Student: The target is the RRM domain of human U1 small nuclear ribonucleoprotein A.

Target sequence: HTIYINNLNEKIKKDELKKSLYAIFSQFGQILDILVSRSLKMRGQAFVIFKEVSSATNALRSMQGFPFYDKPMRIQYAKT

Starting minibinder: MEELRRKIREARERLERASTPEEYEEAFRLVREVFEELERLREELRRRAGENFERVYRQLRLGAEGEYRNPVAQAAMQRVQLESLEKILSQ

Computed backbone of the complex, before any changes:
């Protein structure tokens, strides 16, 4: 149900990043949560948690490499 | 100015209502018009808002250069950027 995104622009404030991710991924279905951390370990990364597995699948296929704040998104299924 | 604000409101409305390929193309054309006005005002707006303006400008430039692989995602991103631009103009 969750996609993992990396290669995100690290200069974007957390609130703006969450708002923008919600805006572009909501087309694929209901989003339960978006997890963003600015920690050194988690910078440039985000998790988008969908209600439905099919939404995560469609999002990964459709948004791979989407230019987002000057950087192409890298999207994978989350391990869990 | 008032003209730029009006163009932004119109572009936001078109982006929100778009559903057909033709409607998306029209909305993107209006966003390109907004971007062209931003080019004319770039130095003034950069002075007001610094890097916040430059991030909005660069993202709108990407849309103005005509990549429409995912028009729904592009429209959503442009709506976010236009909202940010309106906030800049209100300060």
């Amino acid at each position: 149900h969750t996609i993992y995104i990396n290669n995100l622009n690290e200069k974007i404030k957390k609130d703006e990043l969450k708002k923008s991710l919600y805006a572009i991924f909501s087309q694929f279905g209901q989003i339960l949560d978006i997890l963003v951390s600015r920690s050194l370990k988690m910078r440039g990364q985000a998790f988008v948690i969908f209600k439905e597995v099919s939404s995560a699948t469609n999002a990964l296929r459709s948004m791979q490499g989407f230019p987002f704040y000057d950087k192409p998104m890298r999207i994978q299924y989350a391990k869990t | 100015m008032e003209e730029l604000r009006r163009k932004i409101r119109e572009a936001r409305e078109r982006l929100e209502r778009a559903s057909t390929p033709e409607e998306y193309e029209e909305a993107f054309r209006l966003v390109r018009e907004v971007f062209e006005e931003l080019e004319r005002l770039r130095e003034e707006l950069r002075r007001r808002a610094g890097e916040n303006f430059e991030r909005v400008y660069r993202q709108l430039r990407l849309g103005a250069e005509g990549e429409y692989r995912n028009p729904v995602a592009q429209a959503a991103m442009q709506r976010v950027q236009l909202e940010s631009l309106e906030k800049i103009l209100s300060q």

Tutor: Every structure here, and every gain, loss or tie in binding, is computed rather than measured.

Student: Binder residue A73, in helix 4, has no assignable partner, since the starting design lacks a reliable docking position. If A73G were the only difference, would predicted binding remain the same?

Tutor: Yes, about the same. Removing the methyl group leaves the placement uncertain, and the starting design remains the running best.

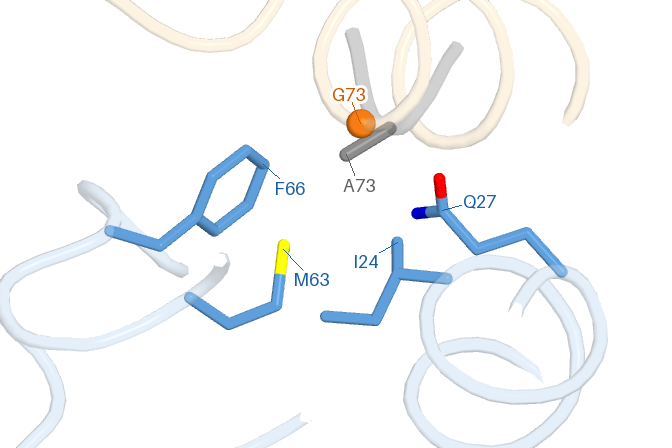
A73G, with the old side chain in gray, the new residue in orange, and target residues I24, Q27, M63 and F66 in blue. In every panel, a dashed line is a polar contact in that particular model; the text counts only contacts that most of the models share.

Student: Binder V80, also in helix 4, has no known partner either. Would V80K be expected to mature affinity?

Tutor: No, it erodes predicted affinity. A compact hydrophobic group becomes long and charged, but without a trustworthy complex I cannot say why that matters.

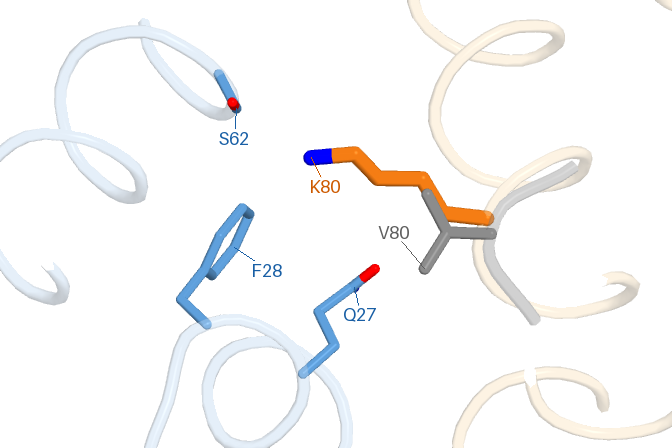
V80K near target Q27, F28 and S62, with the old binder overlaid on the new pose.

Student: Does M77N, in the same unplaced binder helix, retain less predicted affinity than the running best?

Tutor: Yes, it retains less. Docking stays unresolved, so the loss of useful hydrophobic surface is only a possible cause.

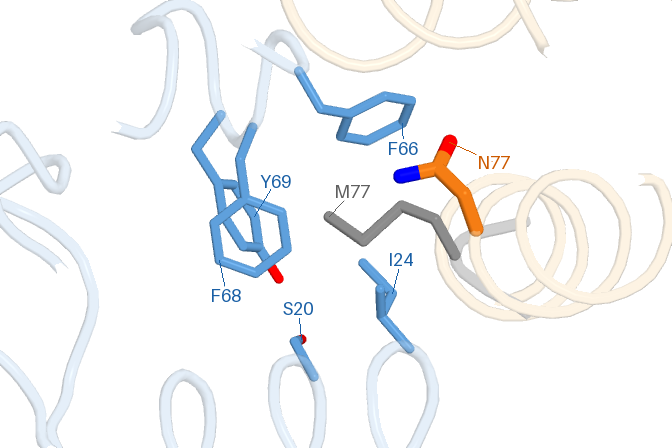
M77N with target S20, I24, F66, F68 and Y69.

Student: Binder N70 sits in a loop, its contacts unknown. Is N70S an upgrade or a downgrade?

Tutor: A predicted downgrade. Serine is also polar, though shorter, and there is no dependable geometry to explain the difference.

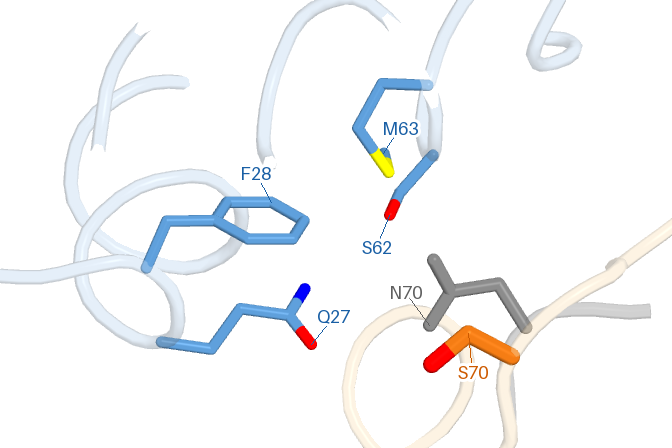
N70S with target Q27, F28, S62 and M63.

Student: Back in helix 4, binder V72 has no established contact. Does V72H help or hurt?

Tutor: It hurts predicted binding. Histidine is larger and more polar, but the complex remains too uncertain to blame either property.

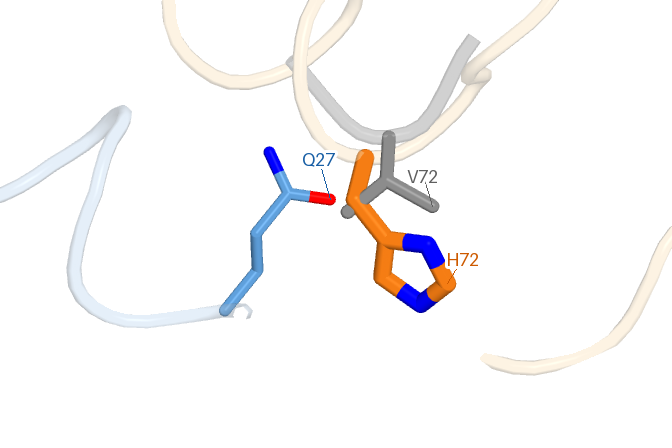
V72H with target Q27.

Student: Binder R55 lies in helix 3, with no partner identified. Would R55K make a stronger or a weaker candidate?

Tutor: Weaker, the prediction suggests, and still not reliably docked. The positive charge survives, so arginine's shape or reach may matter.

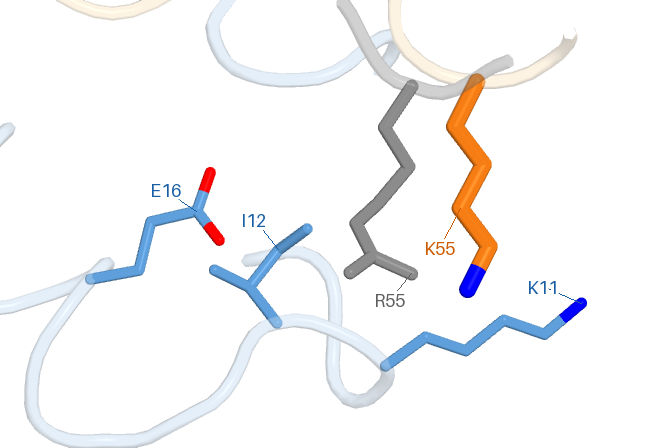
R55K with target K11, I12 and E16.

Student: The running best is still the start, where binder Q74 in helix 4 has no defined contacts. With Q74D alone, would binding remain the same?

Tutor: No, it is predicted to increase, and this variant becomes the running best. The binder now takes a credible position, with D74 just grazing target F66. So faint a contact hardly explains the gain, though the shorter side chain may let the helix settle against the target.

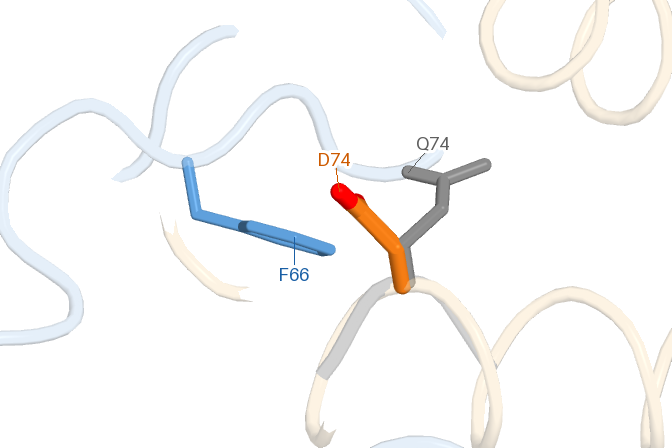
Q74D with target F66.

Student: In that complex, binder R55 rests against target I12. Would R55Y count as affinity-maturing?

Tutor: No, computed affinity falls, and the docking becomes uncertain again. Both lysine and tyrosine fare worse than arginine, which suggests that neither charge nor bulk alone replaces it.

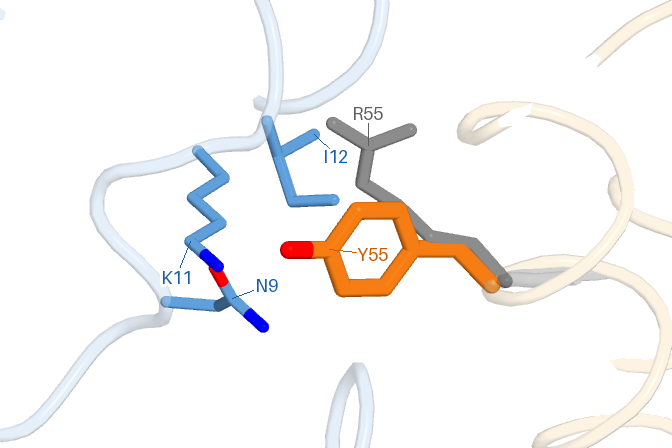
R55Y with target N9, K11 and I12.

Student: Binder N52, in helix 3, has no lasting target contact, while M77 lies against target I24, F68 and Y69. Does N52R/M77F retain less affinity than the running best?

Tutor: No, it is predicted to hold more, and both edits carry forward. R52 finds no stable partner. F77 keeps methionine's neighbours and adds target S20, while binder Q59 gains packing against target Y69 and a hydrogen bond to D70. A phenyl ring plausibly suits this largely hydrophobic patch, but the paired edits prevent assigning credit.

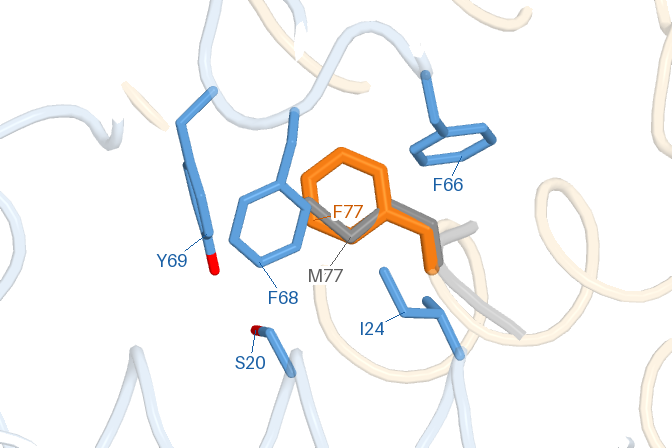
M77F with target S20, I24, F66, F68 and Y69.

Student: Binder A49, in helix 2, makes no persistent contact, and F77 touches target S20, I24, F68 and Y69. Is A49G/F77M an upgrade or a downgrade?

Tutor: Neither; it is a predicted sideways move, so the running best stays. G49 engages nothing, and M77 keeps those partners except S20. Binder Q59 trades its Y69 packing and D70 bond for a hydrogen bond to the target's P67 backbone. Binder L62 also meets P67, and binder V80 meets S20. These contacts may compensate, and the tie cautions against crediting phenylalanine alone for the earlier gain.

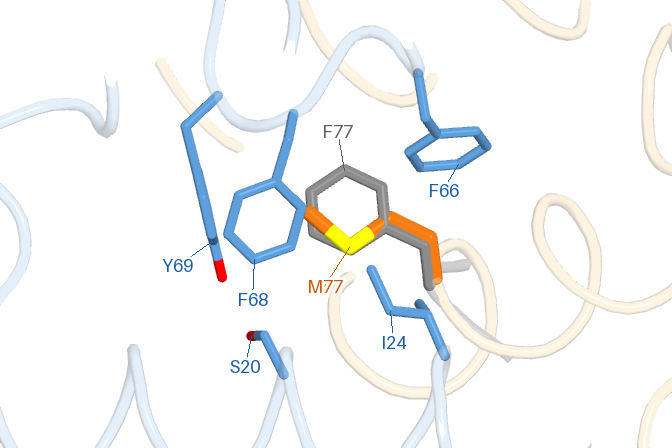
F77M with target S20, I24, F66, F68 and Y69.

Student: Neither binder L41, in helix 2, nor Q78, in helix 4, consistently touches the target. Does L41H/Q78M help or hurt?

Tutor: It helps predicted binding slightly, and both edits join the running best. Neither new residue holds a target contact, and binder F77 loses touch with target S20, so the contacts leave this small gain unexplained.

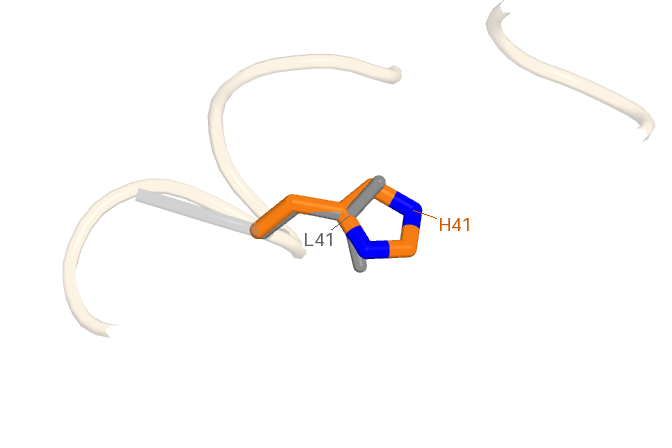
L41H, with no target residue near enough to draw.

Student: Binder E67 is a loop residue without a regular target partner. Would E67G make a stronger or a weaker candidate?

Tutor: Stronger, by the prediction, and it becomes the running best. G67 has no regular partner either, but binder F77 now reaches target F66, while binder N70 loses a hydrogen bond to the target's S62 backbone. Glycine permits backbone angles that other residues resist, so the loop may let helix 4 sit differently.

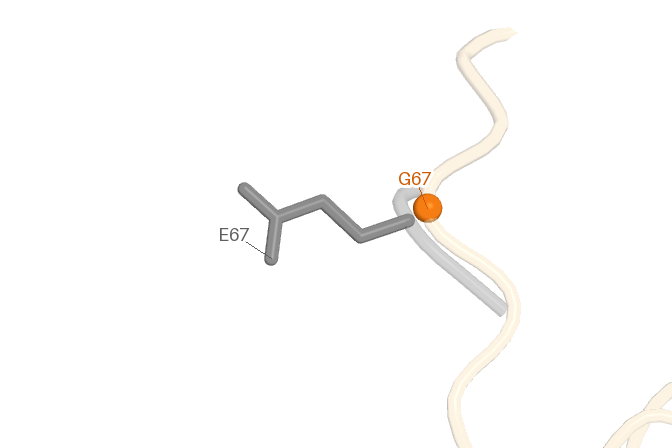
E67G, with no target residue close enough to show.

Student: Binder A76, in helix 4, nestles against target A23 and I24. If A76V were the only difference, would binding remain the same?

Tutor: No, predicted binding drops sharply. V76 touches the same residues, but binder Q59 loses its bond to the target's Y69 backbone, and binder V72 and D74 part from target Q27 and F66, respectively. Binder N70 regains its bond to target S62. The branched side chain probably wedges apart a close fit.

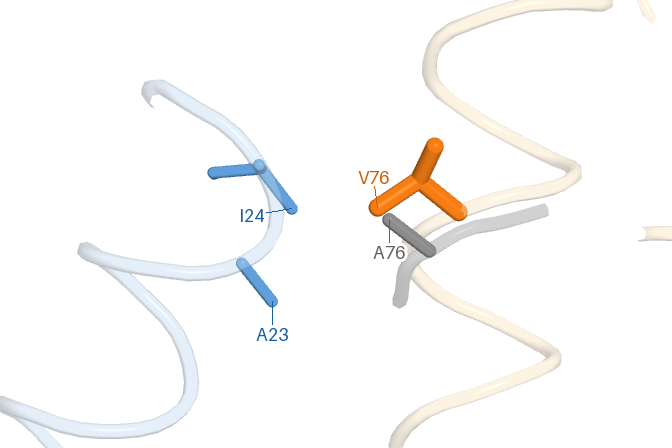
A76V with target A23 and I24.

Student: The running best keeps A76 against target A23 and I24, and its E83, further along helix 4, forms a salt bridge with target K19. Would A76W/E83H mature affinity?

Tutor: No, modelled affinity erodes badly, and no convincing complex remains. Tryptophan may overcrowd the spot where valine already seems too large, while histidine removes the negative charge facing K19. Either or both could be responsible, and neither is kept.

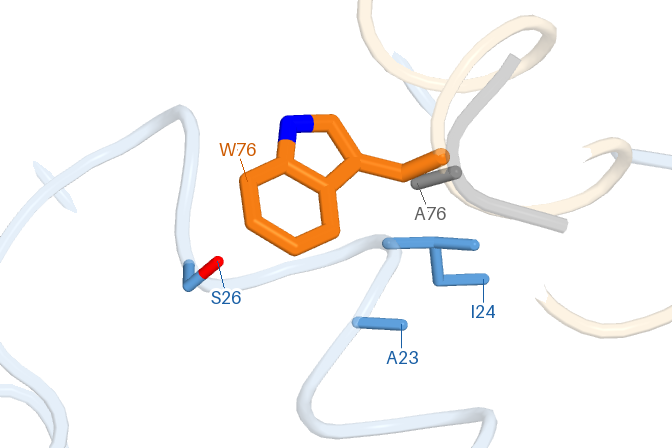
A76W with target A23, I24 and S26.

Student: Binder Q59, in helix 3, lies against target Y69 and hydrogen bonds to its backbone and to D70. Binder D74 leans on target F66. Does Q59H/D74Q retain less affinity than the running best?

Tutor: Yes, far less in the prediction. H59 still touches Y69 but loses the hydrogen bonds, and Q74 only brushes F66. Binder R55 separates from target I12, and binder F77 from target I24 and F66. Histidine probably cannot reproduce glutamine's bonding geometry, and D74Q undoes an earlier gain, but their shares cannot be separated. The running best stands.

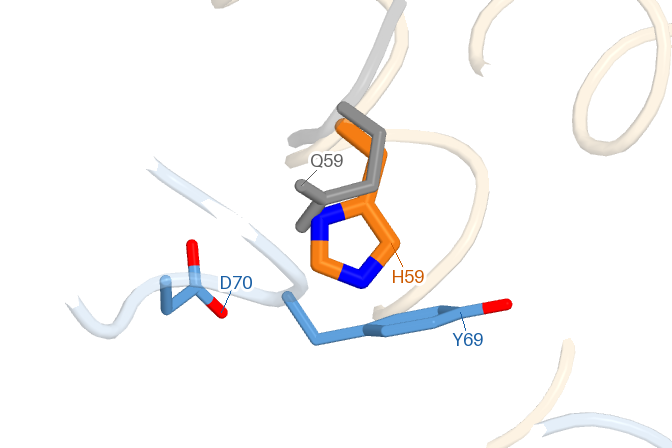
Q59H with target Y69 and D70.

Student: Which design is best overall?

Tutor: The one carrying L41H/N52R/E67G/Q74D/M77F/Q78M. It is predicted to bind far better than the start, with a confidently modelled interface.

Its sequence: MEELRRKIREARERLERASTPEEYEEAFRLVREVFEELERHREELRRRAGERFERVYRQLRLGAEGGYRNPVADAAFMRVQLESLEKILSQ

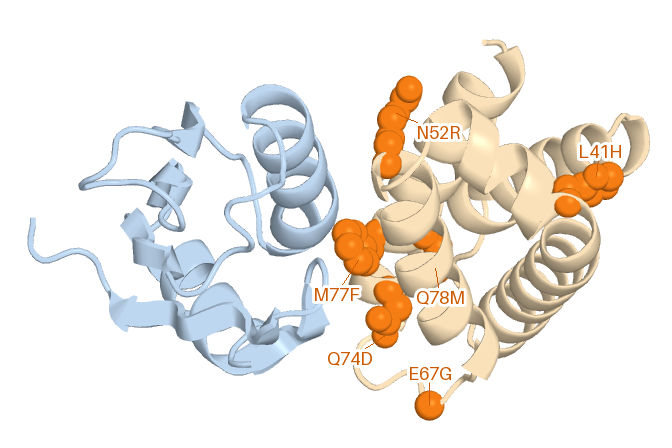
The final complex, with the target pale blue, the binder pale orange, and side chains that differ from the start as orange spheres.

Student: What does this target want from a binder?

Tutor: The predictions favor helix 4 fitting closely against a hydrophobic patch. Binder position 77 suits a large nonpolar side chain, phenylalanine or apparently methionine, with phenylalanine reaching target I24, F66, F68 and Y69. Around it, the binder does well with compact residues: A76 against target A23 and I24, A73 against M63 and F66, V72 against Q27, and aspartate rather than glutamine at 74, beside F66. Glycine at loop position 67 seems to help indirectly.

Around that core, the models favor binder R55 against target I12, and binder Q59 hydrogen bonding to target Y69 and D70. Binder R58 and E83 form salt bridges with target D70 and K19, and binder Q81 hydrogen bonds to target Y69, though no variant isolates these polar links.

Above all, the predictions argue against extra bulk at binder position 76, and against the combinations that disturb the polar contacts of Q59 or E83. They also disfavor lysine or tyrosine at 55 and, on the uncertainly docked starting design, N70S, V72H, M77N and V80K.